# Fitting a nanobody to the helical surface of an XRE regulator

A protein surface that mixes charged and nonpolar groups poses a problem of exchange: a binder must displace water from it while compensating the polar groups it covers. The site considered here, on an XRE family transcriptional regulator from Chromobacterium, sets acidic, basic, aromatic and small aliphatic side chains together on helices and adjoining loops.

The target sequence, which may be one domain of the protein: MENKDIRRANLGRLINEYGTIRALADVVDTAPNYISEIKNGVRDMGHKLARKIEERTGKQSGWLDQLQEDDMSSDDVIVASSIDELAEKIGELETEKLHSLIAKALELHGRKKAT

The starting binder, a nanobody (VHH): QVQLQESGGGLVQAGGSLRLSCAASGSTSSIIIMGWYRQAPGKEREFVAGILRGGSTNYADSVKGRFTISRDNAKNTVYLQMNSLKPEDTAVYYCAVASRGYPPKEWTKPSTYSYWGQGTQVTVSS

Here is the predicted structure of the unmutated complex.
């Protein structure tokens, strides 16, 4: 994951915390369009703006450059030592994620015959 | 260090208006949020309104449509125009400022604010 993508994801978190792009831009003392363009991928967040955003929002220096716990969620990693344990953990997934996992597993199983 | 001085409080009849002012002095360049709290006798201090340097505002539901917050950044002064006053608005009104940004939901927490004024009494009679 490139640093620009990490910064854009974290900017999205800040926008959600502040409620609107305008509210965040006001805190940072920058144009709302500039924040919007970074959010939408039109422009990359530079180093100077990243540090200013962190300072104005009270985040630790470098926070925008770090993967957050949500980006590293347990949904990306499931550890189990048995089929029963795996099934129990998979059964706790949200319905949409569960269905997607099952569909992919069935697809992969079907492909064994083709190779 | 920031010092805050409120003014404009007093006695007014229900339906009347008052305008509060709060002037900040000292290290004012770091001020991001300016706001008003109030505390009625026997009650918890409660958020009234807040404003960012760029003019974005947030209001308690109990004052929306009646109170207007504004600020003059050149004078480092925040104002609260209070219209259609009710006896329930009777309280000591405090000015408060924060030196960093917070999401709007955090503005109601007293711990958000780094500096507080001494307060000005507003009394609304029936």
């Amino acid at each position: 994951m490139e640093n620009k993508d990490i910064r854009r994801a974290n900017l999205g978190r800040l926008i959600n915390e502040y409620g609107t792009i305008r509210a965040l831009a006001d805190v940072v003392d920058t144009a709302p369009n500039y924040i919007s363009e970074i959010k939408n991928g039109v422009r990359d967040m530079g180093h100077k703006l990243a540090r200013k955003i962190e300072e104005r929002t009270g985040k630790q220096s470098g926070w925008l450059d770090q993967l957050q716990e949500d980006d590293m969620s347990s949904d990306d990693v499931i550890v189990a030592s048995s089929i029963d344990e795996l099934a129990e953990k998979i059964g706790e997934l949200e319905t949409e994620k569960l269905h997607s996992l099952i569909a992919k597993a069935l697809e992969l199983h079907g492909r064994k015959k083709a190779t | 260090q920031v010092q805050l001085q409120e003014s404009g409080g007093g006695l007014v009849q229900a339906g009347g208006s008052l305008r509060l002012s709060c002037a900040a002095s000292g290290s004012t360049s770091s001020i991001i949020i300016m706001g008003w709290y109030r505390q009625a006798p026997g009650k918890e201090r409660e958020f009234v309104a807040g404003i960012l340097r760029g003019g974005s505002t947030n209001y308690a539901d109990s004052v929306k449509g009646r109170f207007t917050i504004s600020r003059d950044n050149a004078k480092n002064t925040v104002y609260l125009q209070m219209n259609s006053l009710k006896p329930e608005d009777t309280a000591v009104y405090y000015c408060a400022v924060a030196s960093r940004g917070y999401p709007p939901k955090e503005w109601t927490k007293p711990s958000t604010y780094s500096y507080w004024g001494q307060g000005t009494q507003v009394t609304v009679s029936s």

Residues are numbered sequentially along each chain, without an antibody numbering scheme. At the outset, the binder's CDR2 loop lies against target Asp26 and Val27, while CDR3 meets target Glu17, Tyr18 and the stretch from Arg56 to Gly58. Every structure and every gain or loss described here is estimated by computation, and none is measured. Each step modifies the current lead, the best-ranked design up to that point.

## 1. p.Arg100Lys

The CDR3 mutation p.Arg100Lys ranks worse than the starting design. The arginine hydrogen-bonds to the backbone of target Thr57 and rests against Gly58, whereas the lysine variant cannot be placed reliably. Since charge is conserved, the reach or bonding geometry of the guanidinium group probably matters.

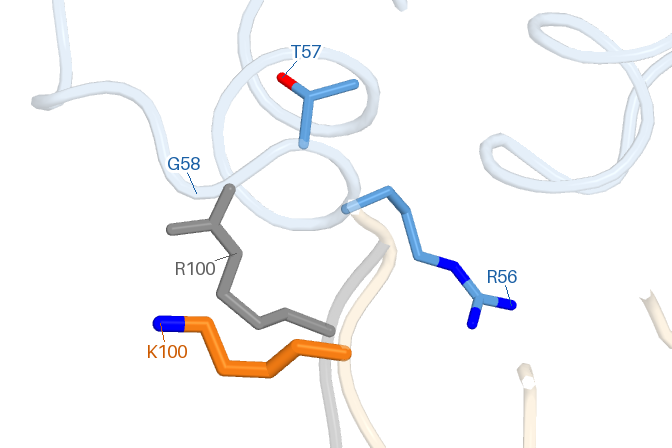
Binder p.Arg100Lys beside target Arg56, Thr57 and Gly58, with the old side chain gray, the new one orange and target residues blue. Each close-up shows one of several predicted models, with close polar atoms joined by dashes; the text follows the consensus of the predictions, so the two can differ.

## 2. p.Leu52Glu

With p.Leu52Glu in CDR2, predicted binding is far weaker. Leucine covers target Asp26 and Val27, and its replacement leaves the binding geometry uncertain. A carboxylate here would plausibly repel the aspartate while offering the valine little nonpolar surface.

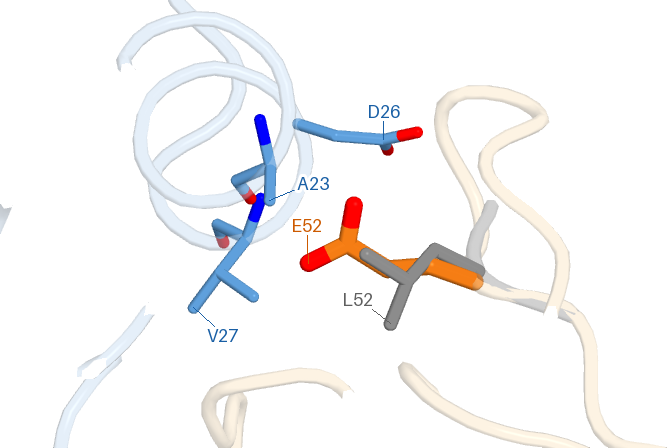
Binder p.Leu52Glu overlaid on the lead's pose, near target Ala23, Asp26 and Val27.

## 3. p.Leu52Lys/p.Tyr102Trp/p.Pro103Arg

The combination p.Leu52Lys/p.Tyr102Trp/p.Pro103Arg is predicted to be strongly deleterious. Besides replacing the CDR2 leucine, it alters CDR3, where the backbone of Tyr102 bonds to target Tyr18 and Pro103 lies against target Glu17 and Tyr18. No dependable complex emerges, and the loss cannot be assigned to any one mutation.

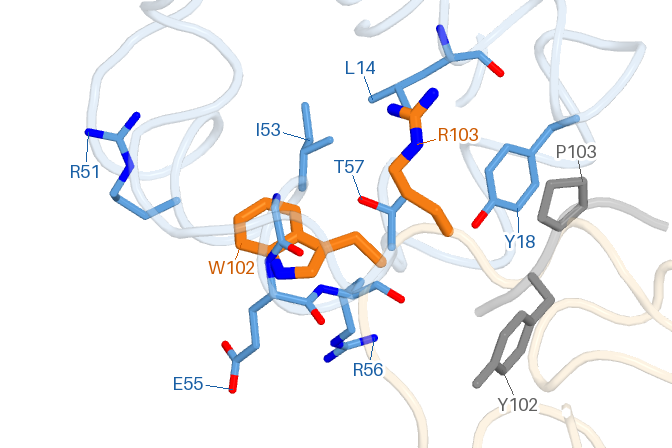
Binder p.Tyr102Trp/p.Pro103Arg overlaid on the lead's pose, with target residues including Tyr18, Arg56 and Thr57.

## 4. p.Pro103Ile

The single mutation p.Pro103Ile ranks far worse. Proline's fit against target Glu17 and Tyr18 gives way to an unsettled arrangement. Isoleucine is also nonpolar, which suggests that the ring's shape or its restraint of the backbone is what counts.

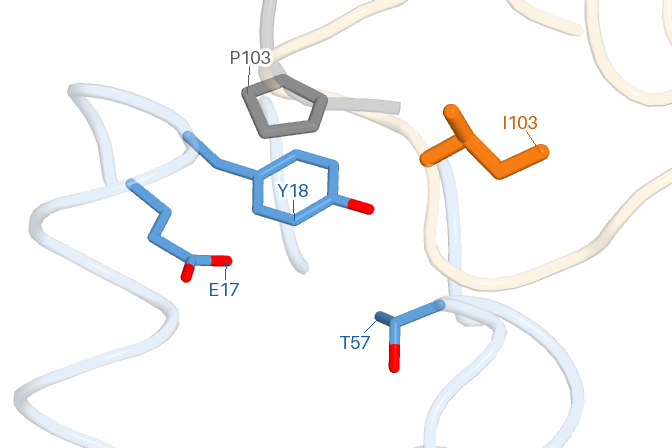
Binder p.Pro103Ile superimposed on the lead's pose, beside target Glu17, Tyr18 and Thr57.

## 5. p.Ser56Ile

In CDR2, p.Ser56Ile is expected to help, and the variant becomes the current lead. Serine's hydrogen bonds to target Asp26 are exchanged for packing against target Arg22 and Asp26. Charged side chains have hydrocarbon stems, and covering these may be worth more than bonds for which water competes.

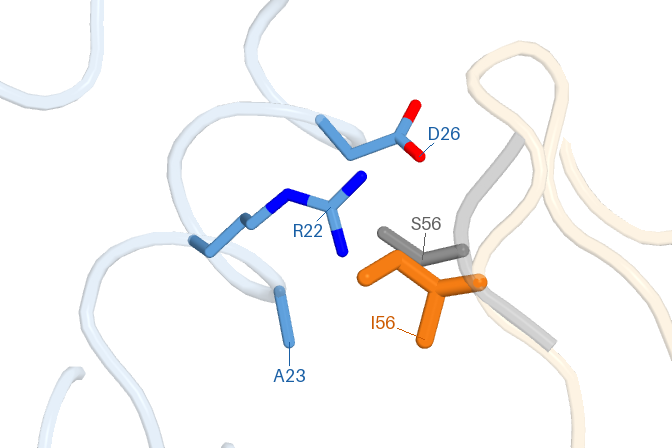
Binder p.Ser56Ile with target Arg22, Ala23 and Asp26.

## 6. p.Ile56Glu

Introducing p.Ile56Glu makes the nanobody much less likely to bind, by the model. Glutamate touches target Ala23 but gives up isoleucine's contacts with Arg22 and Asp26. It forms no salt bridge to the arginine, so the cost of dehydrating its charge probably goes unpaid.

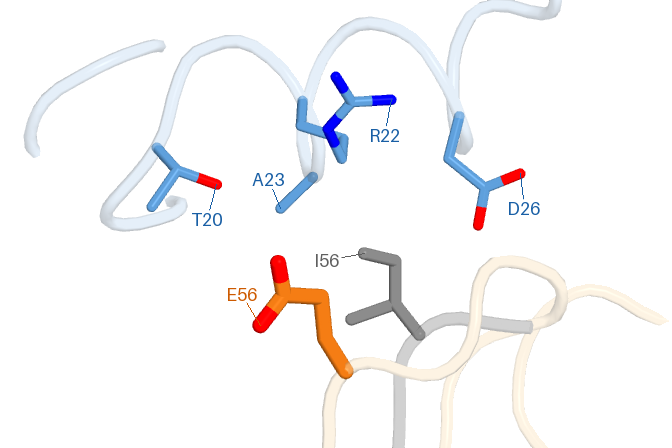
Binder p.Ile56Glu with target Thr20, Arg22, Ala23 and Asp26.

## 7. p.Ile56Arg

The opposite charge, p.Ile56Arg, also ranks far below the current lead. No well-defined interface replaces isoleucine's packing against target Arg22 and Asp26. Although this patch carries both charges, it appears to prefer an uncharged partner.

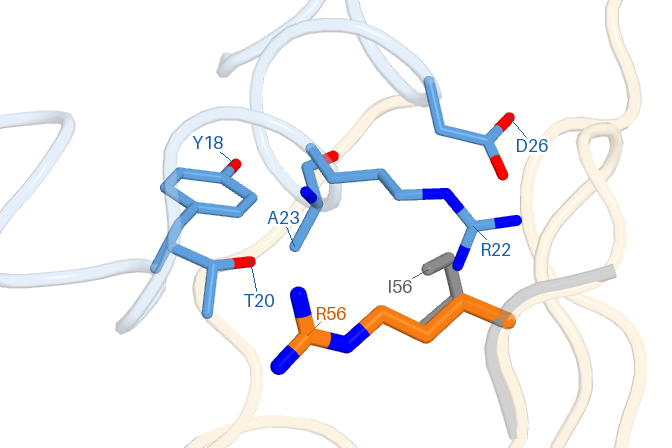
Binder p.Ile56Arg overlaid on the lead's pose, near target Arg22, Ala23 and Asp26.

## 8. p.Gly101Gln

In CDR3, p.Gly101Gln is expected to hurt severely. The glycine backbone hydrogen-bonds to target Tyr18 and to the backbone of target Arg56, while the glutamine variant has no convincing placement. So close an approach may leave no room for a side chain.

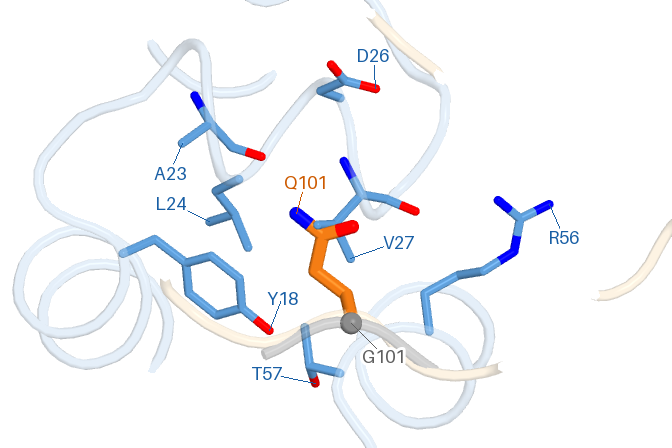
Binder p.Gly101Gln superimposed on the lead's pose, among target Tyr18, Val27, Arg56 and Thr57.

## 9. p.Gly101Phe

With p.Gly101Phe, predicted binding is again far weaker. An aromatic ring could in principle stack on target Tyr18, but the model finds no reliable alternative to glycine's backbone bonding. Crowding, or a backbone conformation that favors glycine, would explain both substitutions.

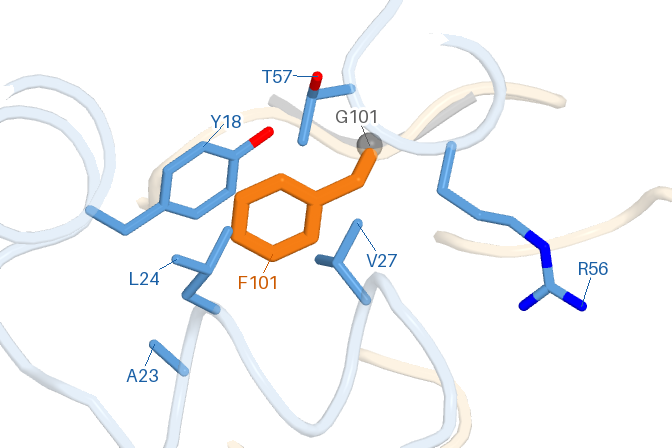
Binder p.Gly101Phe overlaid on the lead's pose, among target Tyr18, Leu24, Val27 and Arg56.

## 10. p.Pro104Leu

The CDR3 mutation p.Pro104Leu is predicted to be highly deleterious. Proline sits against target Tyr18, and with leucine the docking becomes uncertain. Proline rings often pair well with aromatic faces, and a more flexible residue may sacrifice both that fit and the loop's shape.

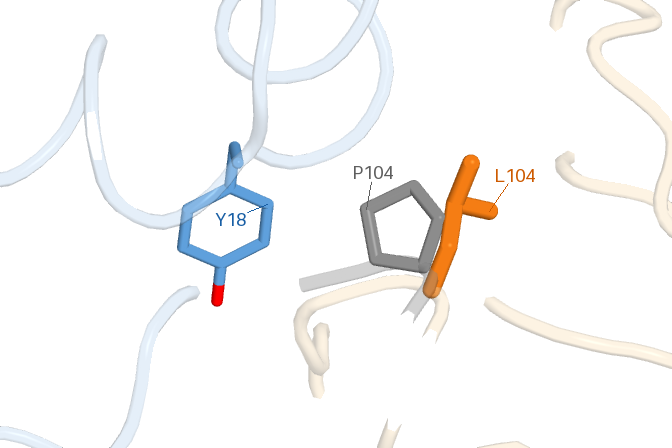
Binder p.Pro104Leu with target Tyr18.

## 11. p.Pro103Met

The p.Pro103Met variant ranks far worse. Methionine is pliable, yet no trustworthy arrangement replaces proline's contact with target Glu17 and Tyr18. As with isoleucine, hydrophobicity alone seems insufficient here.

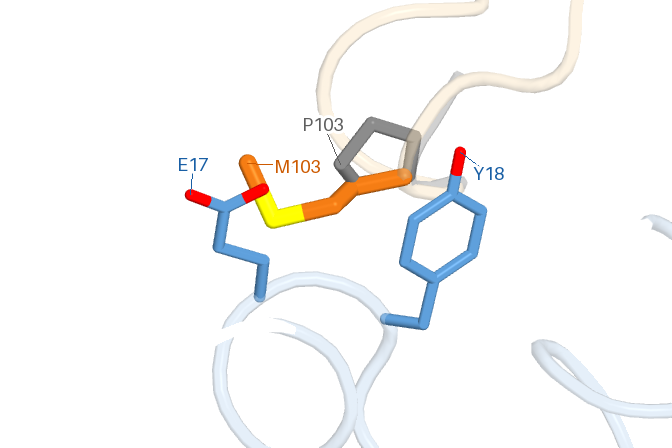
Binder p.Pro103Met superimposed on the lead's pose, beside target Glu17 and Tyr18.

## 12. p.Arg53Asp

Reversing a CDR2 charge with p.Arg53Asp greatly weakens predicted binding. Binder Arg53 lies near the like charge of target Arg56, so aspartate might have turned repulsion into attraction, but the variant cannot be positioned with confidence. The arginine's contacts do not explain this result.

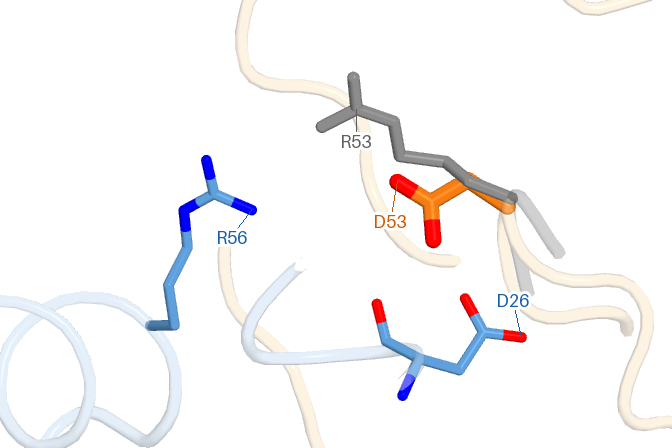
Binder p.Arg53Asp overlaid on the lead's pose, near target Asp26 and Arg56.

## 13. p.Ile56Leu/p.Thr57Ala/p.Ser99Leu

Together, p.Ile56Leu/p.Thr57Ala/p.Ser99Leu rank better, and all three pass into the current lead. Binder Leu56 keeps the contact with target Arg22, reaches Ala23, and replaces packing against Asp26 with a backbone hydrogen bond to it. Binder positions 57 (CDR2) and 99 (CDR3) make no persistent target contact before or after. They could still influence loop shape, so no single mutation can take the credit.

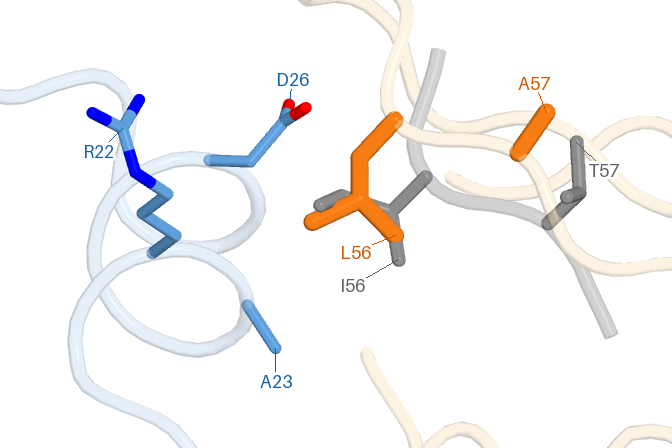
Binder p.Ile56Leu/p.Thr57Ala with target Arg22, Ala23 and Asp26.

## 14. p.Tyr102Lys/p.Pro103Asp/p.Pro104Arg

With p.Tyr102Lys/p.Pro103Asp/p.Pro104Arg, the model rates binding as far less likely. In the current lead, Tyr102 only grazes target Tyr18, while the prolines between them cover target Glu17, Tyr18 and Ala23. The variant has no settled orientation, perhaps because a stiff, largely nonpolar segment becomes flexible and charged.

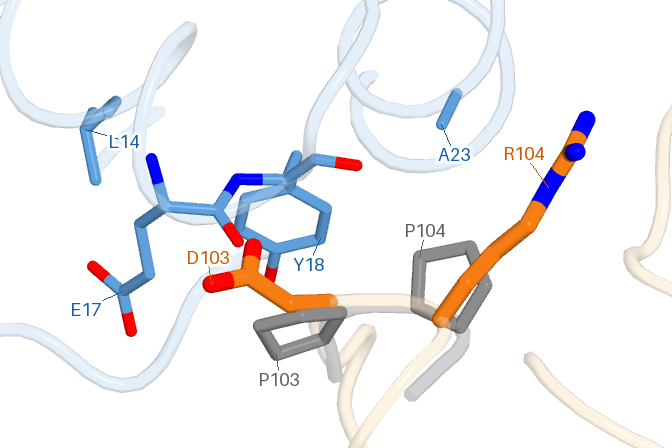
Binder p.Pro103Asp/p.Pro104Arg overlaid on the lead's pose, with target Leu14, Glu17, Tyr18 and Ala23.

## 15. p.Arg100Asn

The mutation p.Arg100Asn is expected to hurt greatly. The shorter asparagine loses the bond to the target Thr57 backbone and only brushes target Glu55, Arg56 and Gly58. Elsewhere, binder Leu56 loses its hold on target Arg22 and Asp26, and binder Pro104 leaves target Ala23. The arginine may therefore help to seat both loops.

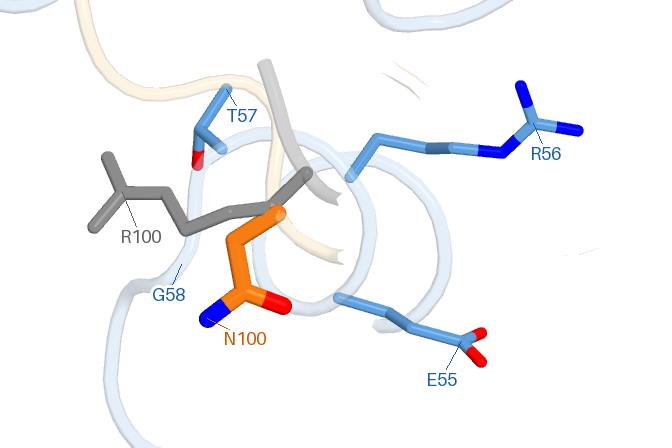
Binder p.Arg100Asn with target Glu55, Arg56, Thr57 and Gly58.

## 16. p.Leu56Tyr

With p.Leu56Tyr, predicted binding is stronger, and the variant becomes the current lead. Tyrosine retains leucine's contacts with target Arg22 and Ala23 and the backbone bond to Asp26, and now also lies against that aspartate. The broader coverage apparently outweighs a lost contact between binder Ile32 and target Arg56.

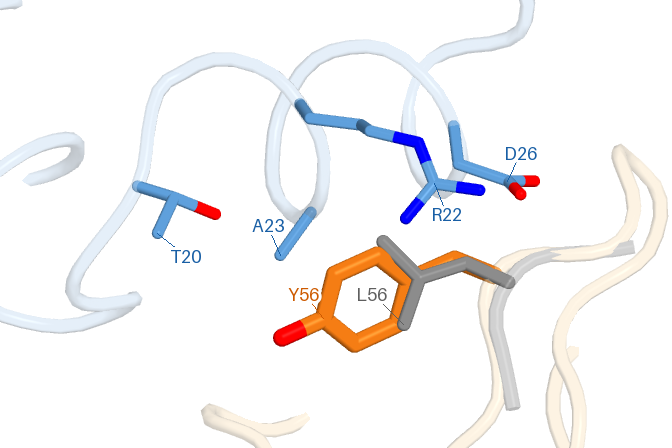
Binder p.Leu56Tyr with target Thr20, Arg22, Ala23 and Asp26.

## 17. p.Gly55Tyr/p.Tyr56Lys/p.Gly101Trp

The set p.Gly55Tyr/p.Tyr56Lys/p.Gly101Trp ranks far worse and yields no credible complex. Binder Gly55 and Gly101, whose backbones bond to target Asp26 and to target Tyr18 and Arg56 respectively, acquire large rings, while a charge replaces the tyrosine. Earlier steps make the mutations at 56 and 101 suspect, but the effect at 55 cannot be separated.

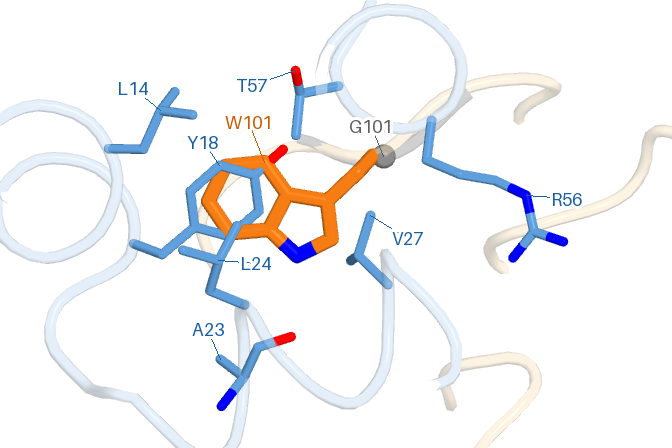
Binder p.Gly101Trp superimposed on the lead's pose, among target Tyr18, Leu24, Val27 and Arg56.

## 18. p.Ile32Trp

In CDR1, p.Ile32Trp is predicted to be deleterious. Tryptophan keeps isoleucine's contact with target Val27 and adds target Arg56. However, binder Arg100 leaves target Gly58, and backbone bonds disappear between binder Gly101 and target Arg56 and between binder Tyr102 and target Tyr18. The local gain seems to come at the price of displacing CDR3.

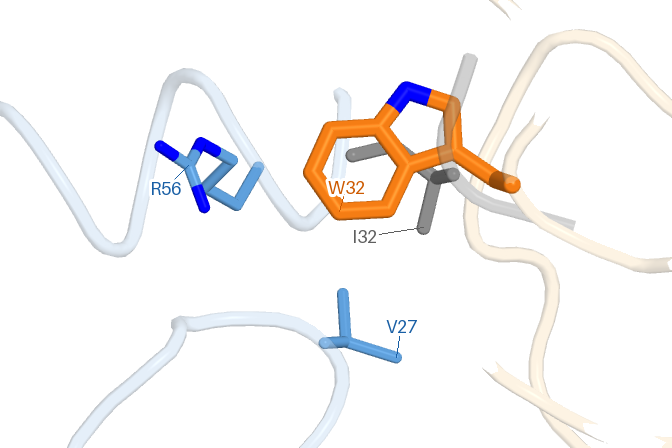
Binder p.Ile32Trp with target Val27 and Arg56.

## What the target asks of a binder

The best design is that of step 16, which ranks far above the start and carries p.Ser56Tyr/p.Thr57Ala/p.Ser99Leu. Its interface is modelled with confidence, although actual binding is untested.

Its sequence: QVQLQESGGGLVQAGGSLRLSCAASGSTSSIIIMGWYRQAPGKEREFVAGILRGGYANYADSVKGRFTISRDNAKNTVYLQMNSLKPEDTAVYYCAVALRGYPPKEWTKPSTYSYWGQGTQVTVSS

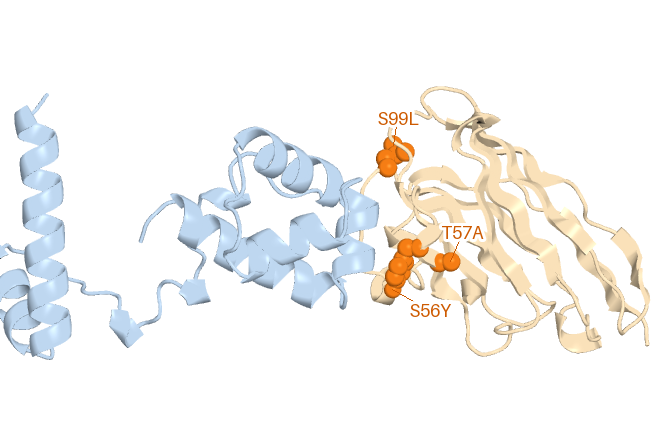
The final complex, with the target pale blue, the binder pale orange and side chains that differ from the start as orange spheres.

The predictions favor a CDR2 whose backbone, from Arg53 to Tyr56, hydrogen-bonds to target Asp26, with uncharged packing on either side. Binder Leu52 covers target Ala23, Asp26 and Val27. Binder position 56 does best with a broad neutral side chain, tyrosine among those tried, spread over target Arg22, Ala23 and Asp26.

In CDR3 they favor the original contact residues: Arg100 to reach the backbone of target Thr57, Gly101 and the backbone of Tyr102 for close hydrogen bonding, and Pro103 and Pro104 against target Tyr18. In CDR1, the moderately sized Ile32 suits target Val27.

The predictions disfavor charge at binder positions 52 and 56, aspartate at 53, shorter side chains at 100, added bulk at 32 or 101, and replacement of either contacting proline. Despite its charges, this site appears to reward close fit and backbone hydrogen bonds more than added countercharges.